Engineer: A phenylalanine sits on a loop of the target, a NUDIX domain-containing protein from Bacillales, and our 69-residue minibinder gathers several side chains around it.

The target sequence is MRNRGSVILIDQNRIALIKRVRSGQTYYVFPGGGIEPHETPEEAAKREAFEELGIRVELGELFTTDYFDGKQYFYLAHRVSGVFGSGQGDEFKQGDNRGSYEPVWLKISELPQHNVLPEEVAQKLYQQGEAICSISMGTKSN

The starting binder is MSLSKYSKKAIKLFKEFAKLMEKDPEEFKKLIKENPEVKKLYNSFLVQYGDEDITAEEIIKLLEKELNQ

The two are predicted to dock like this:
Amino acid sequence: MRNRGSVILIDQNRIALIKRVRSGQTYYVFPGGGIEPHETPEEAAKREAFEELGIRVELGELFTTDYFDGKQYFYLAHRVSGVFGSGQGDEFKQGDNRGSYEPVWLKISELPQHNVLPEEVAQKLYQQGEAICSISMGTKSN
Amino acid sequence: MSLSKYSKKAIKLFKEFAKLMEKDPEEFKKLIKENPEVKKLYNSFLVQYGDEDITAEEIIKLLEKELNQ
């Protein structure tokens, strides 16, 4: 059993995901990983974003949780600094293209076309993501 | 480990299919595709453990523990 901290990093209408291939199947997960001893879920999510993406983030609200052999936390996030793809996770060449990690941007509108996991988190994000982006961009009124 | 959102049947099937993950990945993929609840269970393992070098034997032990507890 282990708990995980992950980020939903939004830039405009896109989110950052990690593309993975295992046993010939492609899937996409939110950047994240196991919560270490003495870490909070927030600290783990920020650490994993930096390790996997090269991005220092500021967390927004806890978007949702999921559970499978441990609690999984998913925080909304935005980039504060760093260059996407410049992290240690991005250099993840655990055996050249064994399909372990590839940081990618996917449009929120295209999430249902990809195997984005956890499926329930991706579905919730798809249903709300465009509205969240509109609100955070300060949509005109009046 | 709590797998309460999955049926015991799906857990038992995944345990049997997991024996093929490493030695016959194409048959594993076919069996997963043919069994949607097992596919959902496998996807949950990918989220939780896909970033680790978890082996088929380790997956089987986790599933056996759930079935016997």

Analyst: That is target F68. All structures and effects here are computed, with none measured by experiment. Changes are always to the binder, and the residues it contacts are the target's.

Engineer: Take S to G at position 2, K to R at 5 and Q to M at 48. S2 rests on target Y67, K5 pairs with D66, and Q48, in helix 3, hydrogen-bonds to R2, F68, D69 and Q72. Does the binder bind better?

Analyst: No, it is predicted to bind worse. G2 only grazes the target, and R5 trades the salt bridge for a bond to Y67's backbone. M48 still packs but cannot reproduce the amide's hydrogen bonds, a likely cost.

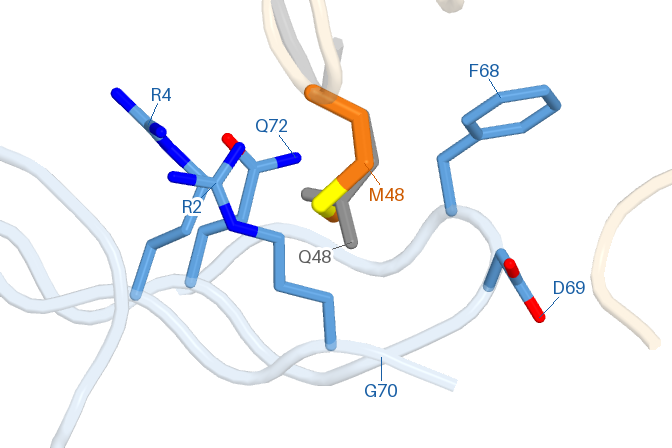
Q to M at 48 near target R2, F68, D69 and Q72, with the old side chain gray, the new orange and target residues blue. Each close-up shows one of several predicted models, with close polar atoms joined by dashes; the discussion ignores those that don't recur across predictions.

Engineer: What's the verdict on N to E at 43, S to G at 44 and F to D at 45? N43 lies against target L117, the others against F68.

Analyst: Unfavorable: much weaker predicted binding, with no reliable placement. Charges beside hydrophobic partners and a helix-loosening glycine could all contribute.

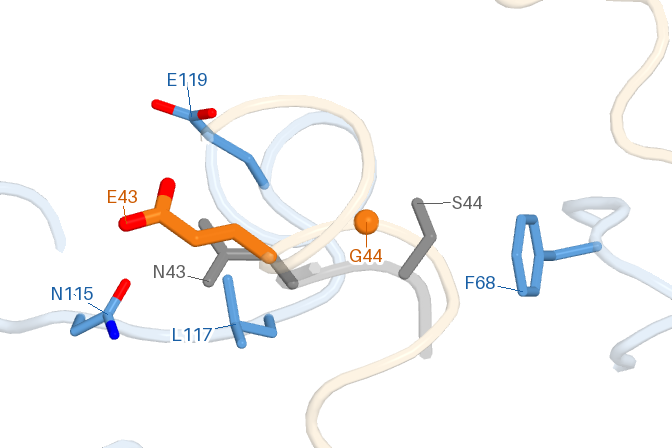
N to E at 43 and S to G at 44, overlaid on the earlier pose near target F68 and L117.

Engineer: Do S to N at 2, K to R at 39 and L to F at 46 weaken or strengthen binding? S2 contacts target Y67, K39 grazes Q25, and L46 nestles against Y27 and L117.

Analyst: They weaken it greatly in the prediction, and the pose is uncertain. The ring may fit poorly in leucine's place.

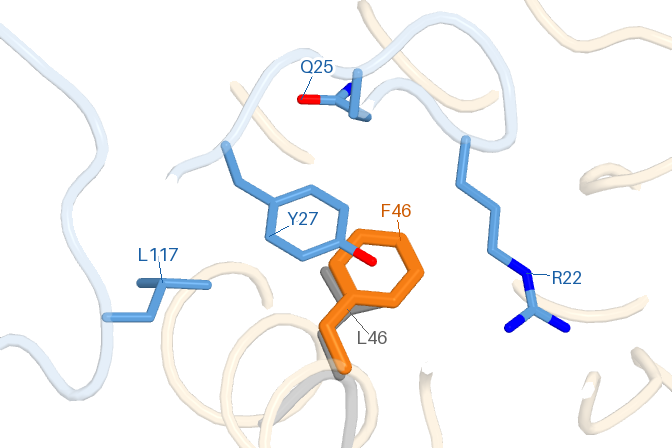
L to F at 46 near target Y27 and L117.

Engineer: Summarise the consequence of Q to E at 48, D to Q at 51 and E to Y at 52. Q48 makes its hydrogen bonds, loop residue D51 pairs with target R2 and R4, and E52 with R2.

Analyst: Sharply reduced predicted binding. E48 gains a salt bridge to R2 but loses the amide's network, probably because a carboxylate cannot donate hydrogen bonds. Q51 and Y52 give up their salt bridges, though Y52 hydrogen-bonds to R2.

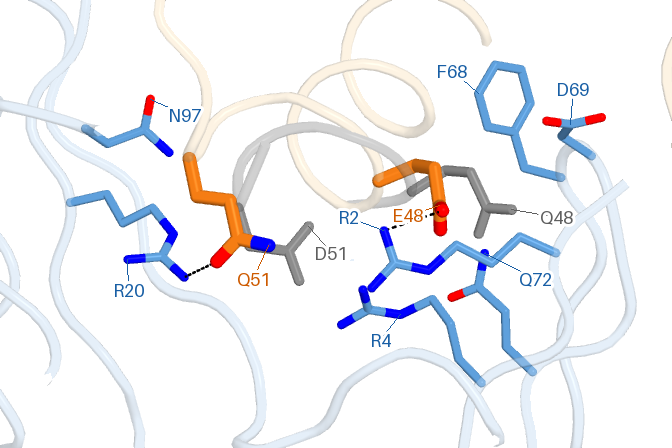
Q to E at 48 and D to Q at 51 near target R2, R4 and D69.

Engineer: Do S to W at 44, G to D at 50 and E to K at 52 help? S44 touches target F68, G50's backbone bonds to R20 and R22, and E52 pairs with R2.

Analyst: No, modelled binding drops. W44 packs against F68 and D69, and D50 pairs with R20, but K52 loses the salt bridge and binder Q48 loses its hold on F68. The added bulk may displace existing contacts.

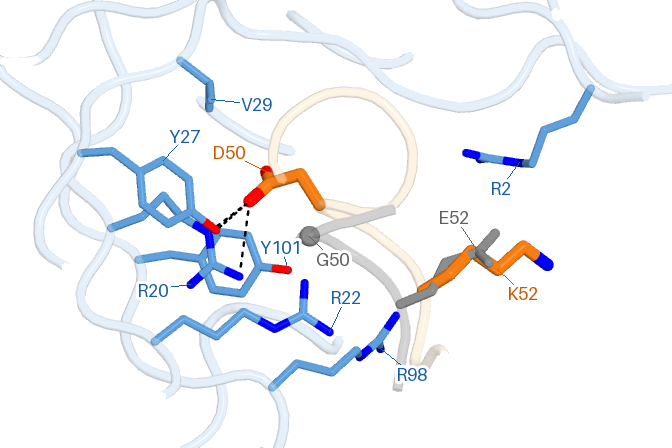
G to D at 50 and E to K at 52 near target R2, R20 and R22.

Engineer: What's the verdict on S to R at 44, Q to W at 48 and G to Y at 50? The first two meet target F68, and G50 meets R20 and R22.

Analyst: Strongly unfavorable for predicted binding, and no dependable pose emerges. Every replacement is larger, so crowding is plausible.

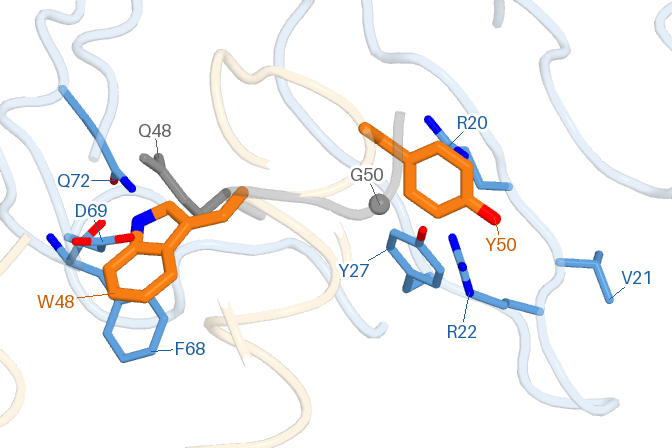
Q to W at 48 and G to Y at 50, overlaid on the earlier pose near target R20, R22 and F68.

Engineer: Which way does binding move with Q to E at 48, Y to W at 49 and I to E at 54? Q48 and Y49 hydrogen-bond to target D69, and I54's backbone to R22.

Analyst: It is predicted to weaken greatly, with the placement in doubt. Putting an acid near D69 while removing the tyrosine hydroxyl could be responsible.

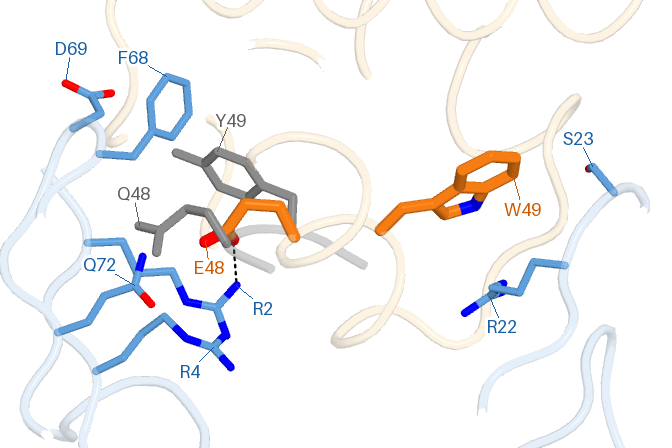
Q to E at 48 and Y to W at 49 near target R2, F68 and D69.

Engineer: Summarise K to R at 5, F to M at 45 and Q to A at 48. K5 pairs with target D66, while F45 and Q48 flank F68.

Analyst: Much reduced computed binding. R5 keeps the salt bridge, and M45 and A48 still touch F68. Losing the aromatic ring and the amide's hydrogen bonds probably matters, though their shares are unknown.

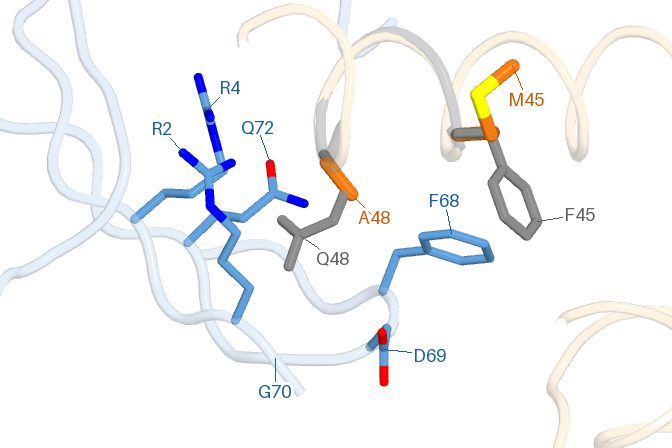
Q to A at 48 and F to M at 45 near target R2, F68 and Q72.

Engineer: Is binding better with K to L at 5, K to I at 29 and L to F at 46? K5 pairs with target D66, K29 brushes G24 and Q25, and L46 contacts Y27 and L117.

Analyst: No, it is predicted to be far worse, without a trustworthy pose. Suspicion returns to F46, although L5 also removes a charge partner for D66.

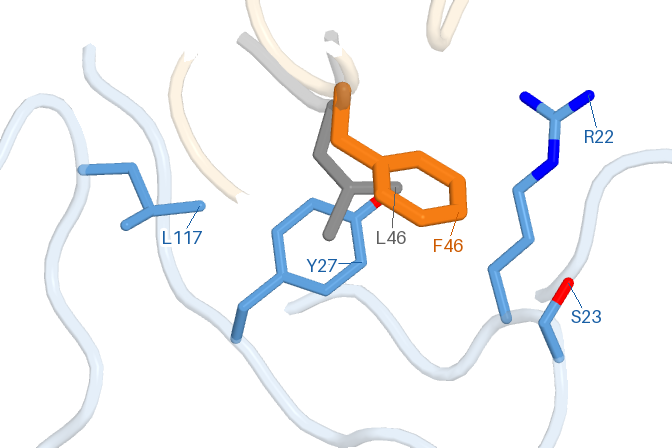
L to F at 46 near target R22, Y27 and L117.

Engineer: What's the verdict on K to Q at 29, K to Q at 39 and L to K at 62? Both lysines skim target Q25, and L62 has no lasting contact.

Analyst: Favorable: stronger predicted binding, so this becomes the working design. Q29, in helix 2, hydrogen-bonds to Q25 and S23's backbone, and binder F28 settles against S23. Q39 only brushes Q25, and K62 only brushes D69. A neutral amide seems to suit this polar stretch near target R22.

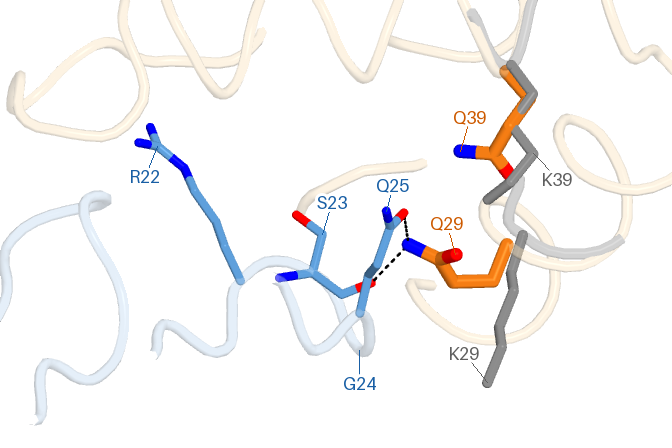
K to Q at 29 and 39 near target S23, G24 and Q25.

Engineer: From there, do Y to F at 6, F to R at 45 and D to Y at 51 weaken or strengthen binding? Y6 and F45 contact target F68, and D51 pairs with R2 and R4, near target E52.

Analyst: They weaken predicted binding severely, leaving no credible pose. The variant likely sacrifices both aromatic packing and charge pairing.

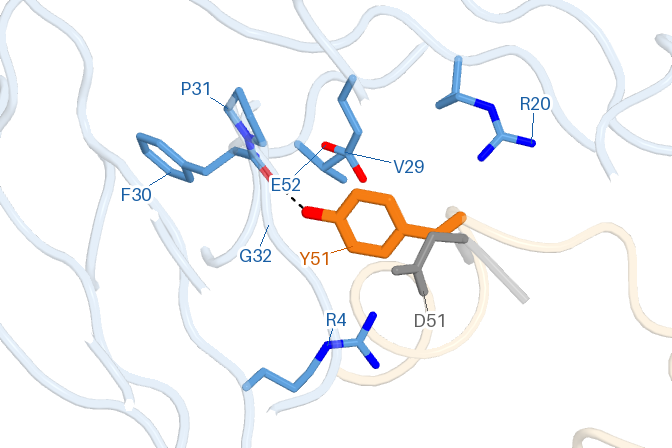
D to Y at 51 near target R4, R20 and E52.

Engineer: Summarise I to A at 32, Q to F at 39 and E to I at 52. The first two graze target Q25, and binder E52 pairs with R2.

Analyst: Reduced predicted binding. A32 loses touch, F39 adds little, and I52 keeps only a backbone bond to R22. The F28 contact with target S23 and the Q48 bond to target Q72 also go, so the cost may be spread out.

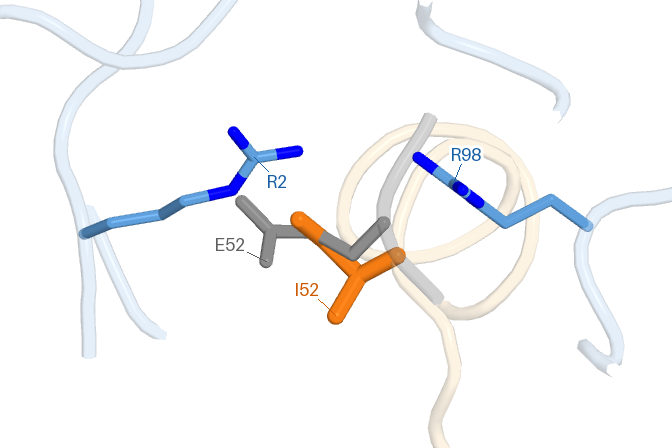
E to I at 52 near target R2 and R98.

Engineer: Do Y to D at 42, D to Y at 51 and E to K at 52 improve binding? Y42 rests on target Q25, and the acids pair with R2, D51 also with R4.

Analyst: No, computed binding falls and the pose shifts. D42 pairs with R22, but Y51 and K52 end up by R98, and binder F28 and Q29 let go of S23. Removing both acids may free the loop from its arginine anchors.

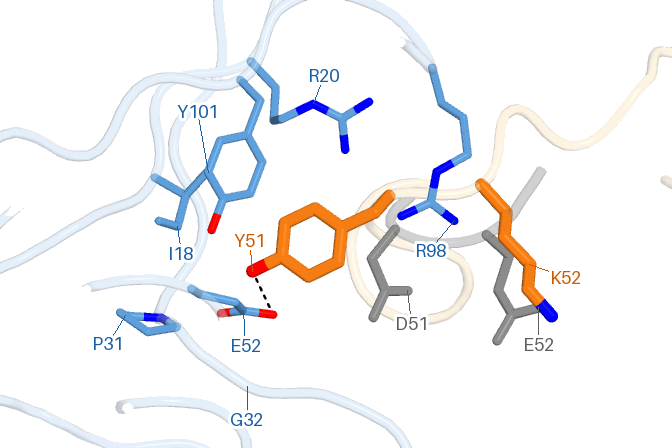
D to Y at 51 and E to K at 52 near target R20, R98 and Y101.

Engineer: What's the verdict on L to F at 41, F to L at 45 and L to F at 46? The first two contact target F68, the last Y27 and L117.

Analyst: Unfavorable: far weaker predicted binding. F41 and L45 still reach F68, but F46 leaves L117 for R22 and Q25, and binder Q48 loses its bond to Q72. Shape apparently matters as well as hydrophobicity.

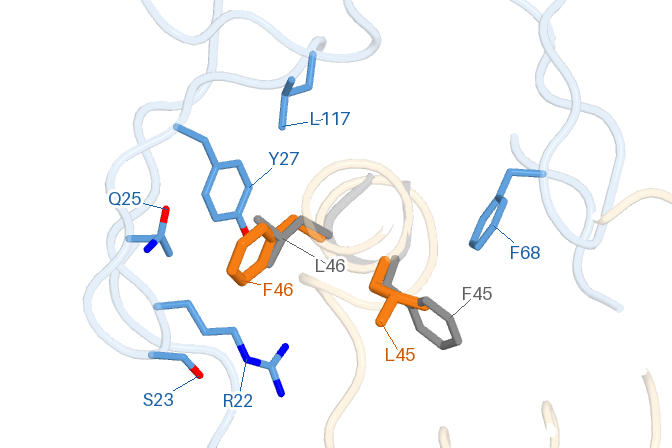
L to F at 46 and F to L at 45 near target Y27, F68 and L117.

Engineer: Do E to T at 22, I to L at 32 and T to S at 55 weaken or strengthen binding? E22 and T55 graze target N97, and I32 grazes Q25.

Analyst: They strengthen it in the prediction, and the working design takes them all. T22 and S55 make no stable contact, and L32 still grazes Q25. Binder S2 gains F68 and D69, while L3, Y6 and F45 leave F68, F45 for R22. These contacts don't clearly explain the gain.

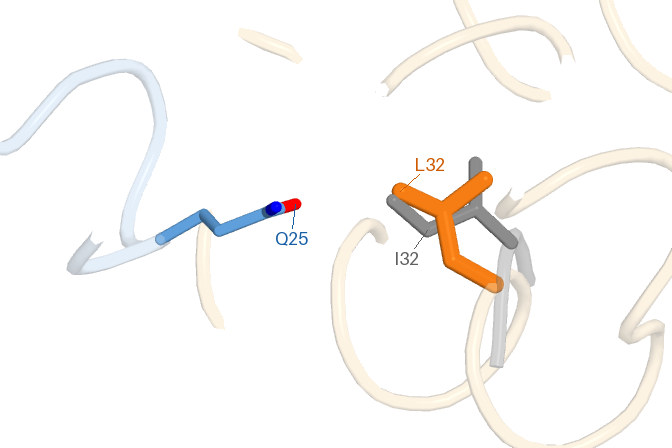
I to L at 32 beside target Q25.

Engineer: Summarise F to L at 14, T to D at 22 and E to K at 52. The first two have no lasting contact, and binder E52 pairs with target R2.

Analyst: Enhanced predicted binding, making this the working design. L14 stays off the target, D22 brushes S23, and K52 packs against R2 despite their like charges. Binder L3 and Y6 return to F68, and M21's backbone bonds to S23. Those contacts may outweigh the lost salt bridge, but no single change can be credited.

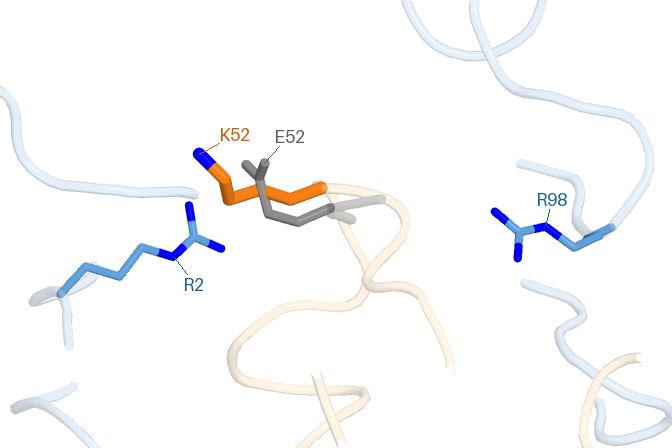
E to K at 52 near target R2 and R98.

Engineer: Is binding better with Q to I at 29, L to F at 41 and F to R at 45? Q29 bonds to target S23, and the others contact F68.

Analyst: No, it is predicted to be much worse. F41 and R45 still touch F68, but I29 cannot make the amide's bond, and binder M21, Q39 and N43 lose theirs to S23 or Q25. Loosening that polar patch probably contributes.

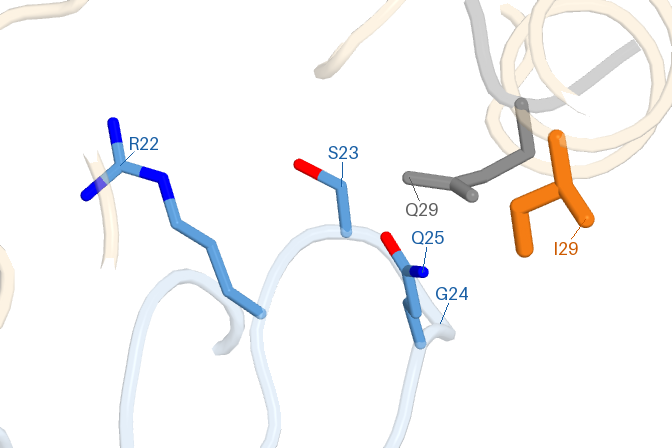
Q to I at 29 near target S23, G24 and Q25.

Engineer: What's the verdict on L to F at 14, M to Y at 21 and K to E at 52? L14 is off the interface, M21's backbone bonds to target S23, and K52 lies against R2.

Analyst: Unfavorable: much weaker modelled binding, even though binder E52 regains its salt bridge. Y21 bonds to R22 and rests on S23, while binder F28, Q29 and Q39 lose contacts with S23 or Q25. Since the other changes restore earlier residues, the bulky tyrosine is the likeliest cause.

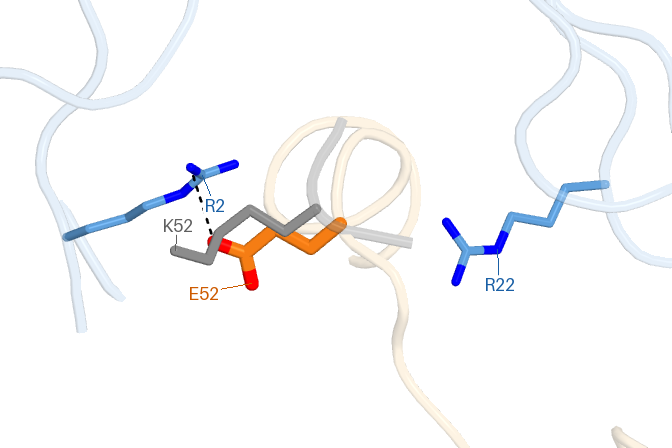
K to E at 52 near target R2 and R22.

Engineer: Do K to L at 5, L to A at 32 and G to S at 50 weaken or strengthen binding? K5 bonds to target Y67's backbone, L32 grazes Q25, and G50 skims R20 and Y27.

Analyst: They weaken predicted binding. S50 bonds to R4 and R20, but L5 and A32 lose contact, and binder Y49 loses its bond to target M1 and its packing on D69. The losses seem to outweigh the gains.

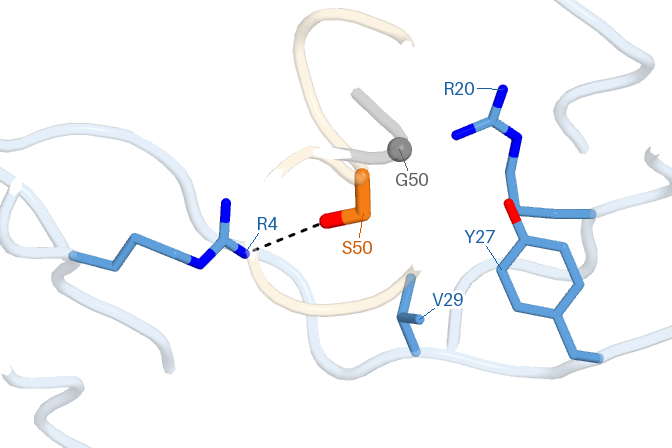
G to S at 50 near target R4, R20 and V29.

Engineer: Which design comes out best overall?

Analyst: The working design, with L14, D22, Q29, L32, Q39, K52, S55 and K62. Its interface is confidently modelled, and its predicted binding is far better than the starting design's.

Its sequence is MSLSKYSKKAIKLLKEFAKLMDKDPEEFQKLLKENPEVQKLYNSFLVQYGDKDISAEEIIKKLEKELNQ

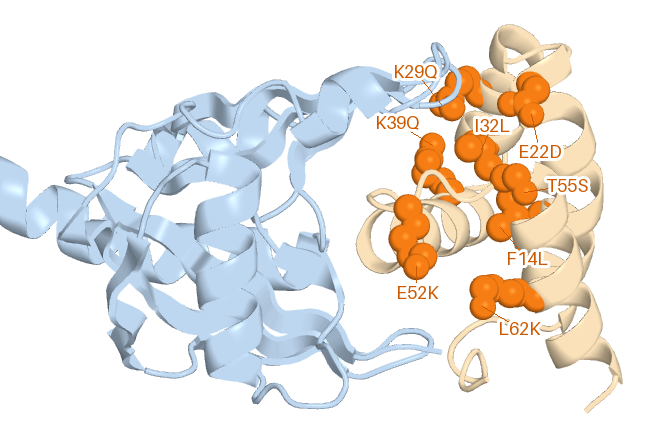
The final complex, with the target pale blue, the binder pale orange and side chains that differ from the start as orange spheres.

Engineer: So what does this target want from a binder?

Analyst: The predictions favor keeping helix 3's contacts and refining their surroundings, though changes come in groups, so individual roles are inferred. Target F68 suits a largely hydrophobic cradle of binder L3, Y6, L41, S44 and F45. Binder L46 fits against Y27, and V47 against L117 and P118. Position 48 favors glutamine, whose amide both donates and accepts hydrogen bonds among target R2, F68, D69 and Q72.

The predictions also favor an acid at 51 for target R2 and R4, Y49 and K62 facing D69, and lysine at 5 near D66 and Y67. Amides at 29, 39 and 43 suit the target's S23 to Q25 stretch, while position 52 can do without an acid. They argue against replacing F45, Q48 or D51, putting a ring at 46 or 21, or adding a side chain at 50.